Scientist: The target is an ArsR family transcriptional regulator from Actinomycetes.

Target sequence: MVDVFRALDDETRRLILDGLAERDGQTLFEICTMLTTRHGVGSSRQAISQHLAVLEDAGLVASERRGRTKVHHFNREPLAAIARRWPLTEEKPP

Starting nanobody, numbered sequentially along its chain: QVQLVESGGGLVQAEGSLRLSCLVSGDIDYINMMGWYRQAPGKQREFVARIFDSGLINYADSVRGRFTISKDNSKKTLYLQMGSLQPEDTAVYYCRLNTLYSYWGQGTQVTVSS

Computed backbone of the complex, before any changes:
Amino acid sequence: MVDVFRALDDETRRLILDGLAERDGQTLFEICTMLTTRHGVGSSRQAISQHLAVLEDAGLVASERRGRTKVHHFNREPLAAIARRWPLTEEKPP
Amino acid sequence: QVQLVESGGGLVQAEGSLRLSCLVSGDIDYINMMGWYRQAPGKQREFVARIFDSGLINYADSVRGRFTISKDNSKKTLYLQMGSLQPEDTAVYYCRLNTLYSYWGQGTQVTVSS
């Protein structure tokens, strides 16, 4: 039961989102591989699965079953909501 | 002010069914996700089902195939159809609305007797 801000306040979770931003629809195994090979993160599959659960609970990751596997998508809508709350330019909606 | 009000809980015999409803009220300009969670006595609150604004749905493994989450945007209502209920499904069920923040309902008691 973690909000978006707390979910983003972890380096490994941000690296997971970076990886999904580059290639969406990854399995737990693919995410673990990317973290190890690209970033030197040696966290266990259990630890990464827990990070994914936190991101899913915050609504930043959406998972779906594709056949016998589970794939993870980066849901960027909460980031757009942050930008709408504090826009780079001060514009009022019509 | 956003408010969530659950209803539809009660006492039901094992293998029975219940349909939970969650009415959302207040000024809401953005919804990312809605979901159901539950808390059994002496346990931590756990995820049951969620539905994203895109329509993508997730279920906890323990309820997959028995529970169905759905929503009716015109009525601003989230539903949880619970079938094949077992005593271990006994819990307080909470509705959750996810925006940038989480909003929670007060909970509705579901009791499954053998």

All structures and outcomes here are a structural model's predictions, plausible but untested by experiment.

What does p.Phe52Tyr/p.Asn98His do to the nanobody?

Colleague: Phe52 in CDR2 rests against the target's Gly59 and Ala62, while Asn98 in CDR3 grazes its Ala58 and Gly59. The mutant ranks far worse than the starting design. It has no reliable placement on the target, so contacts cannot explain why.

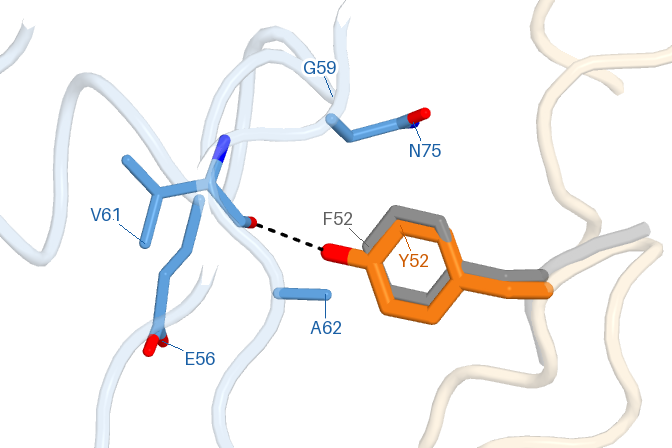
The p.Phe52Tyr edit near target Gly59, Val61 and Ala62, with the old side chain gray, the new one orange and target residues blue. Throughout, dashed lines are the polar contacts of just the one model drawn; the description keeps to bonds found in a majority of the models.

Scientist: And p.Phe52Tyr/p.Asn98Phe?

Colleague: The same residues change, beside the target's Ala58, Gly59 and Ala62. Predicted binding is again much worse, with no dependable pose. The shared tyrosine may put a hydroxyl where it fits poorly, but both mutants also put a ring at 98.

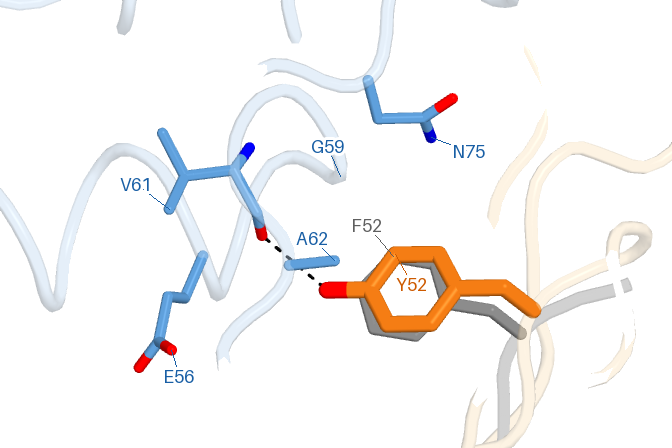
The p.Phe52Tyr edit with target Gly59, Ala62 and Asn75.

Scientist: What about p.Tyr30Val/p.Arg50Tyr?

Colleague: Tyr30 in CDR1 lies against the target's Glu77 and Ala81, and Arg50 in CDR2 forms salt bridges to its Glu56 and Asp57. This mutant ranks far worse, and its position is uncertain. Removing a positive charge opposite those acids is a plausible cause.

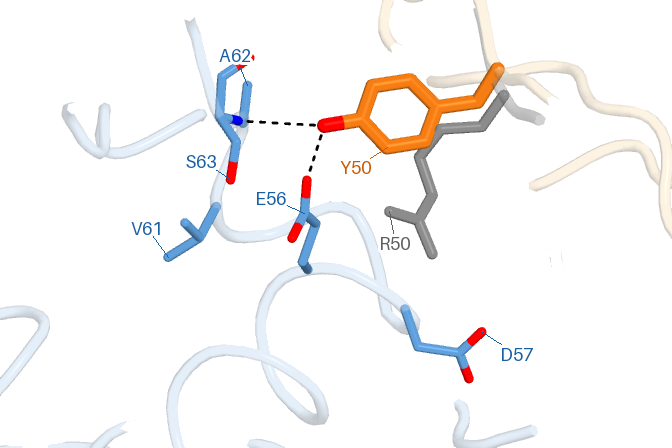
The p.Arg50Tyr edit with target Glu56 and Asp57.

Scientist: How does p.Tyr30Phe/p.Met33Tyr fare?

Colleague: Tyr30 meets the target's Glu77 and Ala81, while Met33, also in CDR1, only brushes its Glu56, Asp57 and Gly59. The mutant is predicted to bind better and becomes the best design so far. Phe30 adds contact with target Pro78. Tyr33 packs against target Asp57 and Gly59 and hydrogen-bonds to the Asp57 backbone. That closer fit may outweigh a lost hydrogen bond between binder Tyr101 and target Arg85, though neither edit is tested alone.

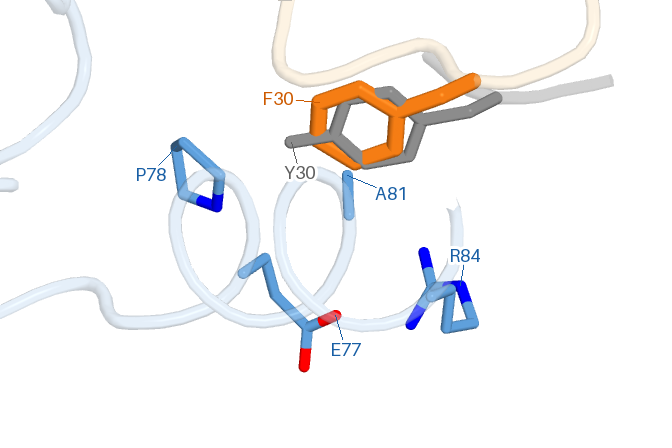
The p.Tyr30Phe edit with target Glu77, Pro78 and Ala81.

Scientist: From there, what does p.Asn32Phe/p.Asn98Val do?

Colleague: Asn32 in CDR1 hydrogen-bonds to the target's Asn75 and Gly59 backbone and touches its Pro78. Asn98 skims target residues 57 to 59. The mutant ranks worse. Phe32 gives up those hydrogen bonds to cover target Glu77, Pro78 and Ala81, while binder Phe30 and Leu100 both lose Pro78. Val98 hardly touches anything. In this setting, the ring may merely displace its neighbours.

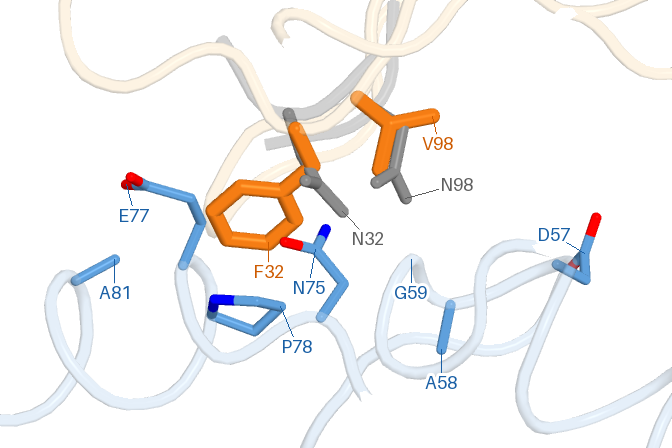
The p.Asn32Phe/p.Asn98Val edits with target Gly59, Asn75, Pro78 and Ala81.

Scientist: And p.Phe30Ile/p.Phe52Tyr/p.Thr99Gln/p.Tyr101Val?

Colleague: Phe30 covers the target's Glu77, Pro78 and Ala81, and Phe52 its Ala62. In CDR3, Thr99 has no lasting contact and Tyr101 leans on target Phe5. The mutant is predicted to bind much worse than the best design so far. Ile30 touches target Glu77 and Arg84, Tyr52 gains a hydrogen bond to the target's Val61 backbone, and neither Gln99 nor Val101 holds a contact. Lost packing on Phe5 could contribute.

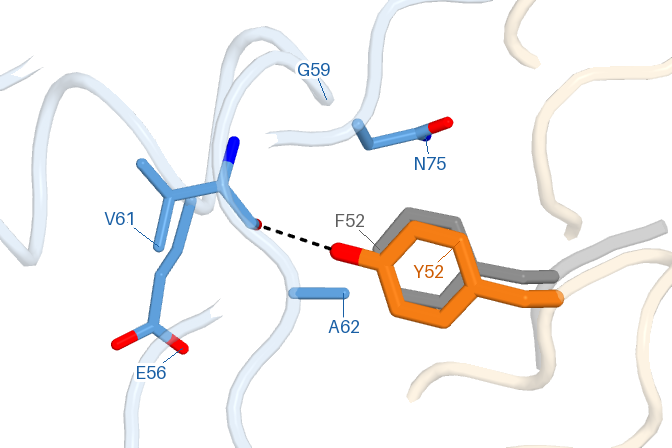
The p.Phe52Tyr edit with target Val61 and Ala62.

Scientist: What happens with p.Phe30Asp/p.Asn98Met/p.Leu100Gln/p.Tyr101Glu?

Colleague: Phe30 sits on the target's helix around Pro78, and Asn98 is close to its Ala58. Leu100 in CDR3 nestles against target Phe5, Pro78 and Ile82, with Tyr101 also on Phe5. The ranking is far worse. Asp30 pairs with target Arg84 but approaches the like-charged Glu77. Met98 reaches target Asp3 and Ala58, Gln100 hydrogen-bonds to Arg85 and the Ala81 backbone, and Glu101 just grazes Arg85. These polar contacts probably cannot replace the hydrophobic cover over Phe5.

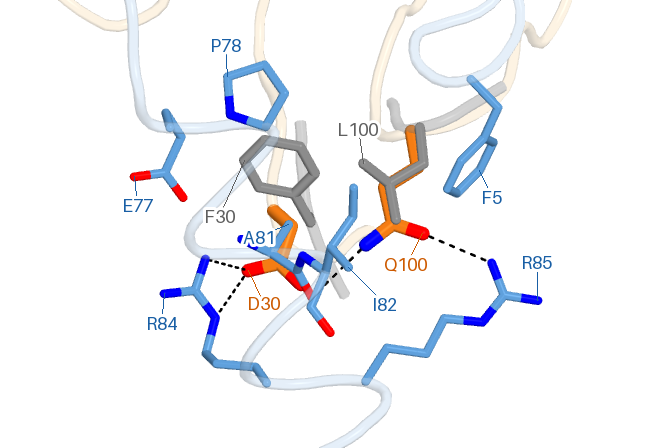
The p.Leu100Gln and p.Phe30Asp edits with target Phe5, Glu77, Ile82, Arg84 and Arg85.

Scientist: How about p.Asn98Arg/p.Leu100Ile?

Colleague: Asn98 lightly touches target residues 57 to 59, and Leu100 meets the target's Phe5, Pro78 and Ile82. This mutant is predicted to bind far worse. Arg98 extends to target Asp3, Ala58 and the Val2 backbone, while Ile100 trades Phe5 for Val4. Binder Tyr101 also leaves Phe5, and binder Arg50 and Arg96 each lose a bond to target Asp57. The longer arginine or the differently branched isoleucine may shift the loop.

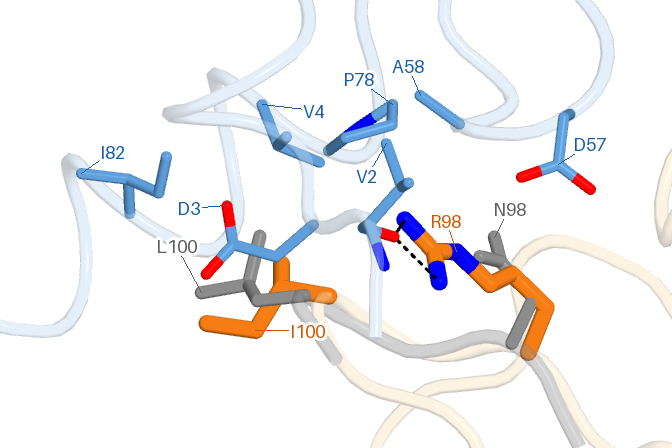
The p.Leu100Ile and p.Asn98Arg edits with target Asp3, Val4, Ala58 and Ile82.

Scientist: And p.Tyr33Lys/p.Arg96His?

Colleague: Tyr33 lies over the target's Asp57 and Gly59. Arg96 in CDR3 makes a salt bridge to Asp57 and hydrogen-bonds to the target backbone there and at Val2. The mutant ranks much worse, with no trustworthy pose. Presumably lysine cannot reproduce the ring's fit, or the shorter, mostly neutral histidine cannot keep the salt bridge.

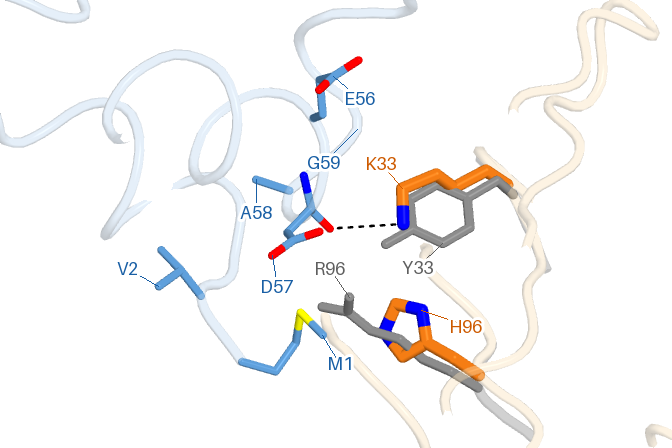
The p.Tyr33Lys/p.Arg96His edits with target Val2, Asp57 and Gly59.

Scientist: What comes of p.Tyr33Arg/p.Arg50Met/p.Phe52Leu/p.Asn58Leu?

Colleague: Tyr33 and Arg50 both engage the target's Asp57, and Arg50 also its Glu56. Phe52 touches target Ala62, and Asn58 in CDR2 hydrogen-bonds to target Ser63. Predicted binding is far worse, and no convincing placement emerges. Methionine and leucine cannot make those polar bonds, but too much changes to single out a cause.

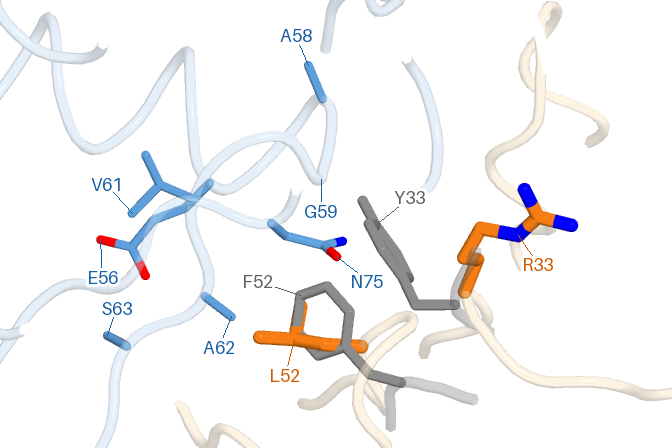
The p.Tyr33Arg and p.Phe52Leu edits, overlaid on the earlier design's pose, with target Glu56, Gly59 and Ala62.

Scientist: And p.Phe30Leu/p.Phe52Trp/p.Arg96Glu/p.Leu100Met?

Colleague: Phe30 and Leu100 share the target's Pro78, Phe52 rests on its Ala62, and Arg96 pairs with its Asp57. This mutant ranks far worse. Leu30 retains only target Glu77, Trp52 spreads across Gly59, Val61 and Ala62, and Met100 touches Phe5, Ala81 and Ile82. Glu96 scarcely reaches Asp57. Reversing the charge beside that acid is a likely culprit.

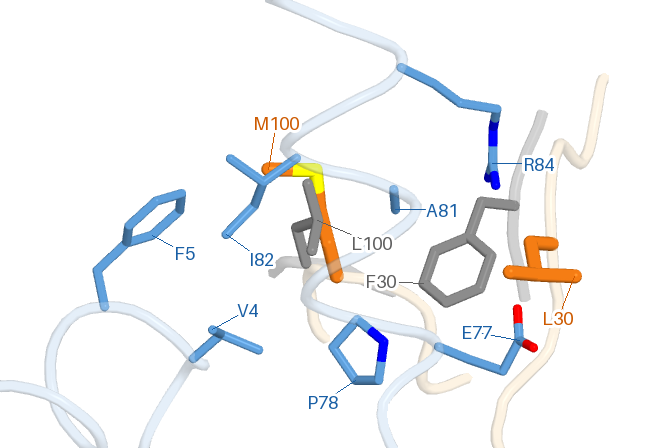
The p.Leu100Met and p.Phe30Leu edits with target Phe5, Glu77, Pro78 and Ile82.

Scientist: What does p.Asn32Phe/p.Leu56Ile/p.Ile57Tyr/p.Asn98Val give?

Colleague: Asn32 hydrogen-bonds to the target's Gly59 and Asn75, and Asn98 sits lightly by its Ala58. In CDR2, Leu56 touches target Ala62 and Glu64, while Ile57 has no regular contact. The mutant ranks better, making it the best design so far. Phe32 spans target Gly59, Glu77, Pro78 and Ala81. Ile56 additionally reaches target His73, while Tyr57 and Val98 touch only faintly. Binder Phe30 moves toward target Ala80 and Arg84, and binder Asp29 pairs with Arg84, though Arg50 loses its bridge to target Asp57.

Scientist: How does that compare with p.Asn32Phe/p.Asn98Val alone?

Colleague: That pair ranks worse on the same parent, so the difference comes from one or both CDR2 edits. They may seat the nanobody so that Phe32 fits better.

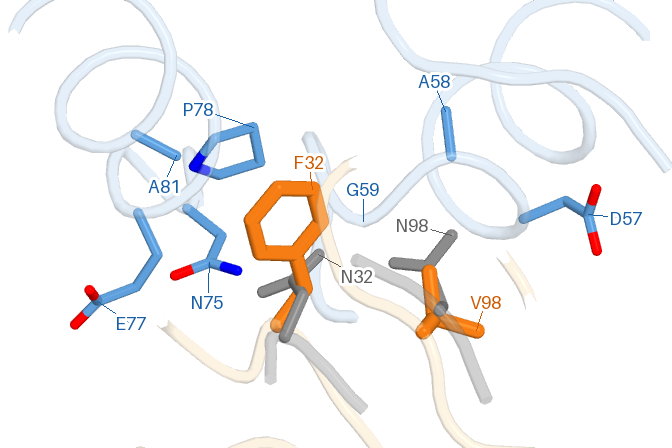
The p.Asn32Phe/p.Asn98Val edits with target Ala58, Gly59, Glu77, Pro78 and Ala81.

Scientist: On that design, what about p.Phe32Lys/p.Val98Ile?

Colleague: Phe32 stretches from the target's Gly59 to its Ala81, and Val98 brushes its Asp57 and Ala58. The mutant is predicted to bind much worse. Lys32 touches only target Glu77, without a salt bridge, and Ile98 remains marginal. Binder Asp29 and Phe30 lose contacts with the same helix. A flexible, charged chain probably suits this mostly nonpolar patch poorly.

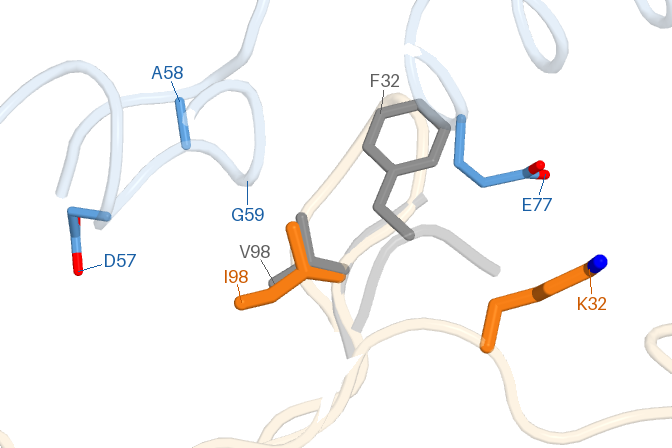
The p.Phe32Lys/p.Val98Ile edits, with the old binder overlaid on the new pose, near target Ala58, Gly59 and Glu77.

Scientist: And p.Arg50Gly/p.Ile56Leu?

Colleague: Arg50 pairs with the target's Glu56, and Ile56 lies against its Ala62, Glu64 and His73. The mutant ranks far worse and lacks a credible pose. Earlier designs dock with Leu56, so losing the arginine's charge and bulk seems the likelier cause.

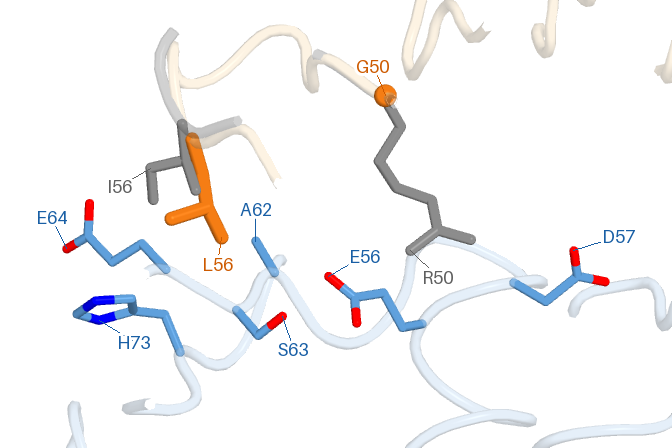
The p.Ile56Leu and p.Arg50Gly edits, overlaid on the earlier design's pose, with target Glu56, Ala62, Glu64 and His73.

Scientist: How does p.Phe30Leu/p.Ile31Pro fare?

Colleague: Phe30 touches the target's Ala80, Ala81 and Arg84, while its CDR1 neighbour Ile31 makes no consistent contact. This mutant is predicted to bind better and is now the best design so far. Neither new residue stays in touch with the target, and binder Asp29 loses its bridge to target Arg84, so contacts do not explain the gain. Proline might stiffen the loop in a useful shape.

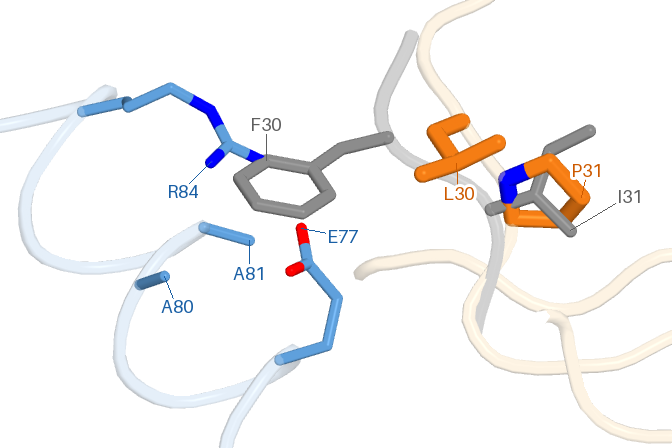
The p.Phe30Leu/p.Ile31Pro edits with target Ala80, Ala81 and Arg84.

Scientist: And p.Tyr33His/p.Arg50Tyr?

Colleague: Tyr33 packs against the target's Asp57 and Gly59 and bonds to the Asp57 backbone, while Arg50 pairs with its Glu56. The mutant ranks far worse, with no settled placement. Losing the salt bridge, shrinking the ring, or both could be responsible.

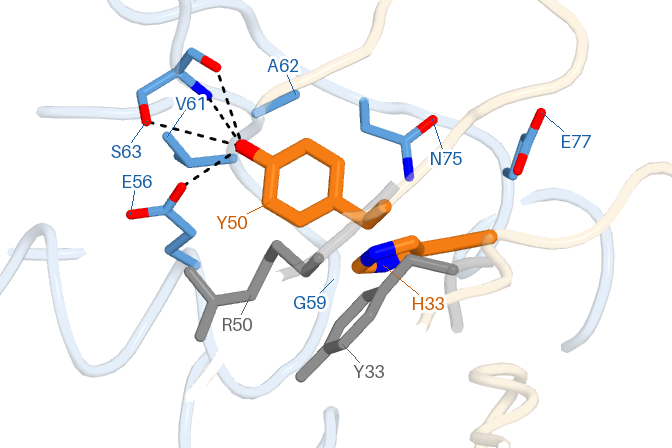
The p.Arg50Tyr and p.Tyr33His edits with target Glu56 and Gly59.

Scientist: Which design is best overall?

Colleague: The one carrying p.Tyr30Leu/p.Ile31Pro/p.Asn32Phe/p.Met33Tyr/p.Leu56Ile/p.Ile57Tyr/p.Asn98Val. It ranks far better than the start, and its interface is predicted with confidence.

Final sequence: QVQLVESGGGLVQAEGSLRLSCLVSGDIDLPFYMGWYRQAPGKQREFVARIFDSGIYNYADSVRGRFTISKDNSKKTLYLQMGSLQPEDTAVYYCRLVTLYSYWGQGTQVTVSS

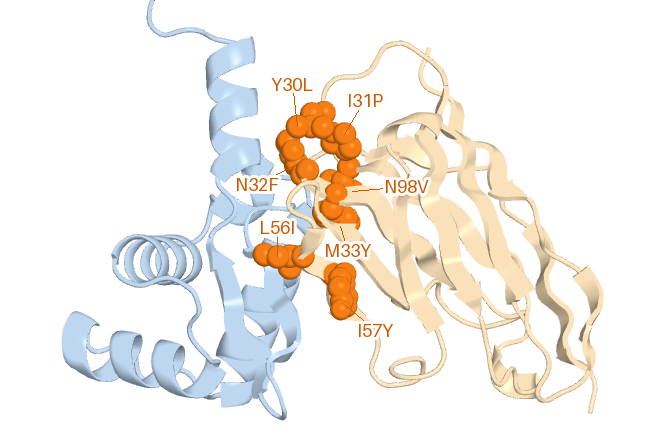
The final complex, with the target pale blue, the binder pale orange and side chains that differ from the start as orange spheres.

Scientist: So what does this target want from a binder?

Colleague: The predictions favor positive charge facing the target's acids, with binder Arg50 at Glu56 and Arg96 at Asp57. They favor aromatic rings around target Gly59: Tyr33, which also bonds to the Asp57 backbone, Phe52, which extends over Val61 and Ala62, and Phe32, which reaches Pro78 and Ala81. Phe32 with Val98 ranks better only alongside the Ile56 and Tyr57 pair.

Along the target's strands, binder Ile56 supplies packing and Asn58 hydrogen-bonds to target Ser63. Binder Leu100 covers the hydrophobic patch at target Phe5 and Ile82, with Tyr101 bonding to target Arg85, while framework Tyr37 and Trp104 meet target Met1. Position 30 need not touch the target.

The predictions argue against replacing Arg50, Phe52, Arg96 or Leu100, putting charge at 32 or 33, and placing large side chains at 98. Every mutant changes several residues, so each of these preferences is an inference.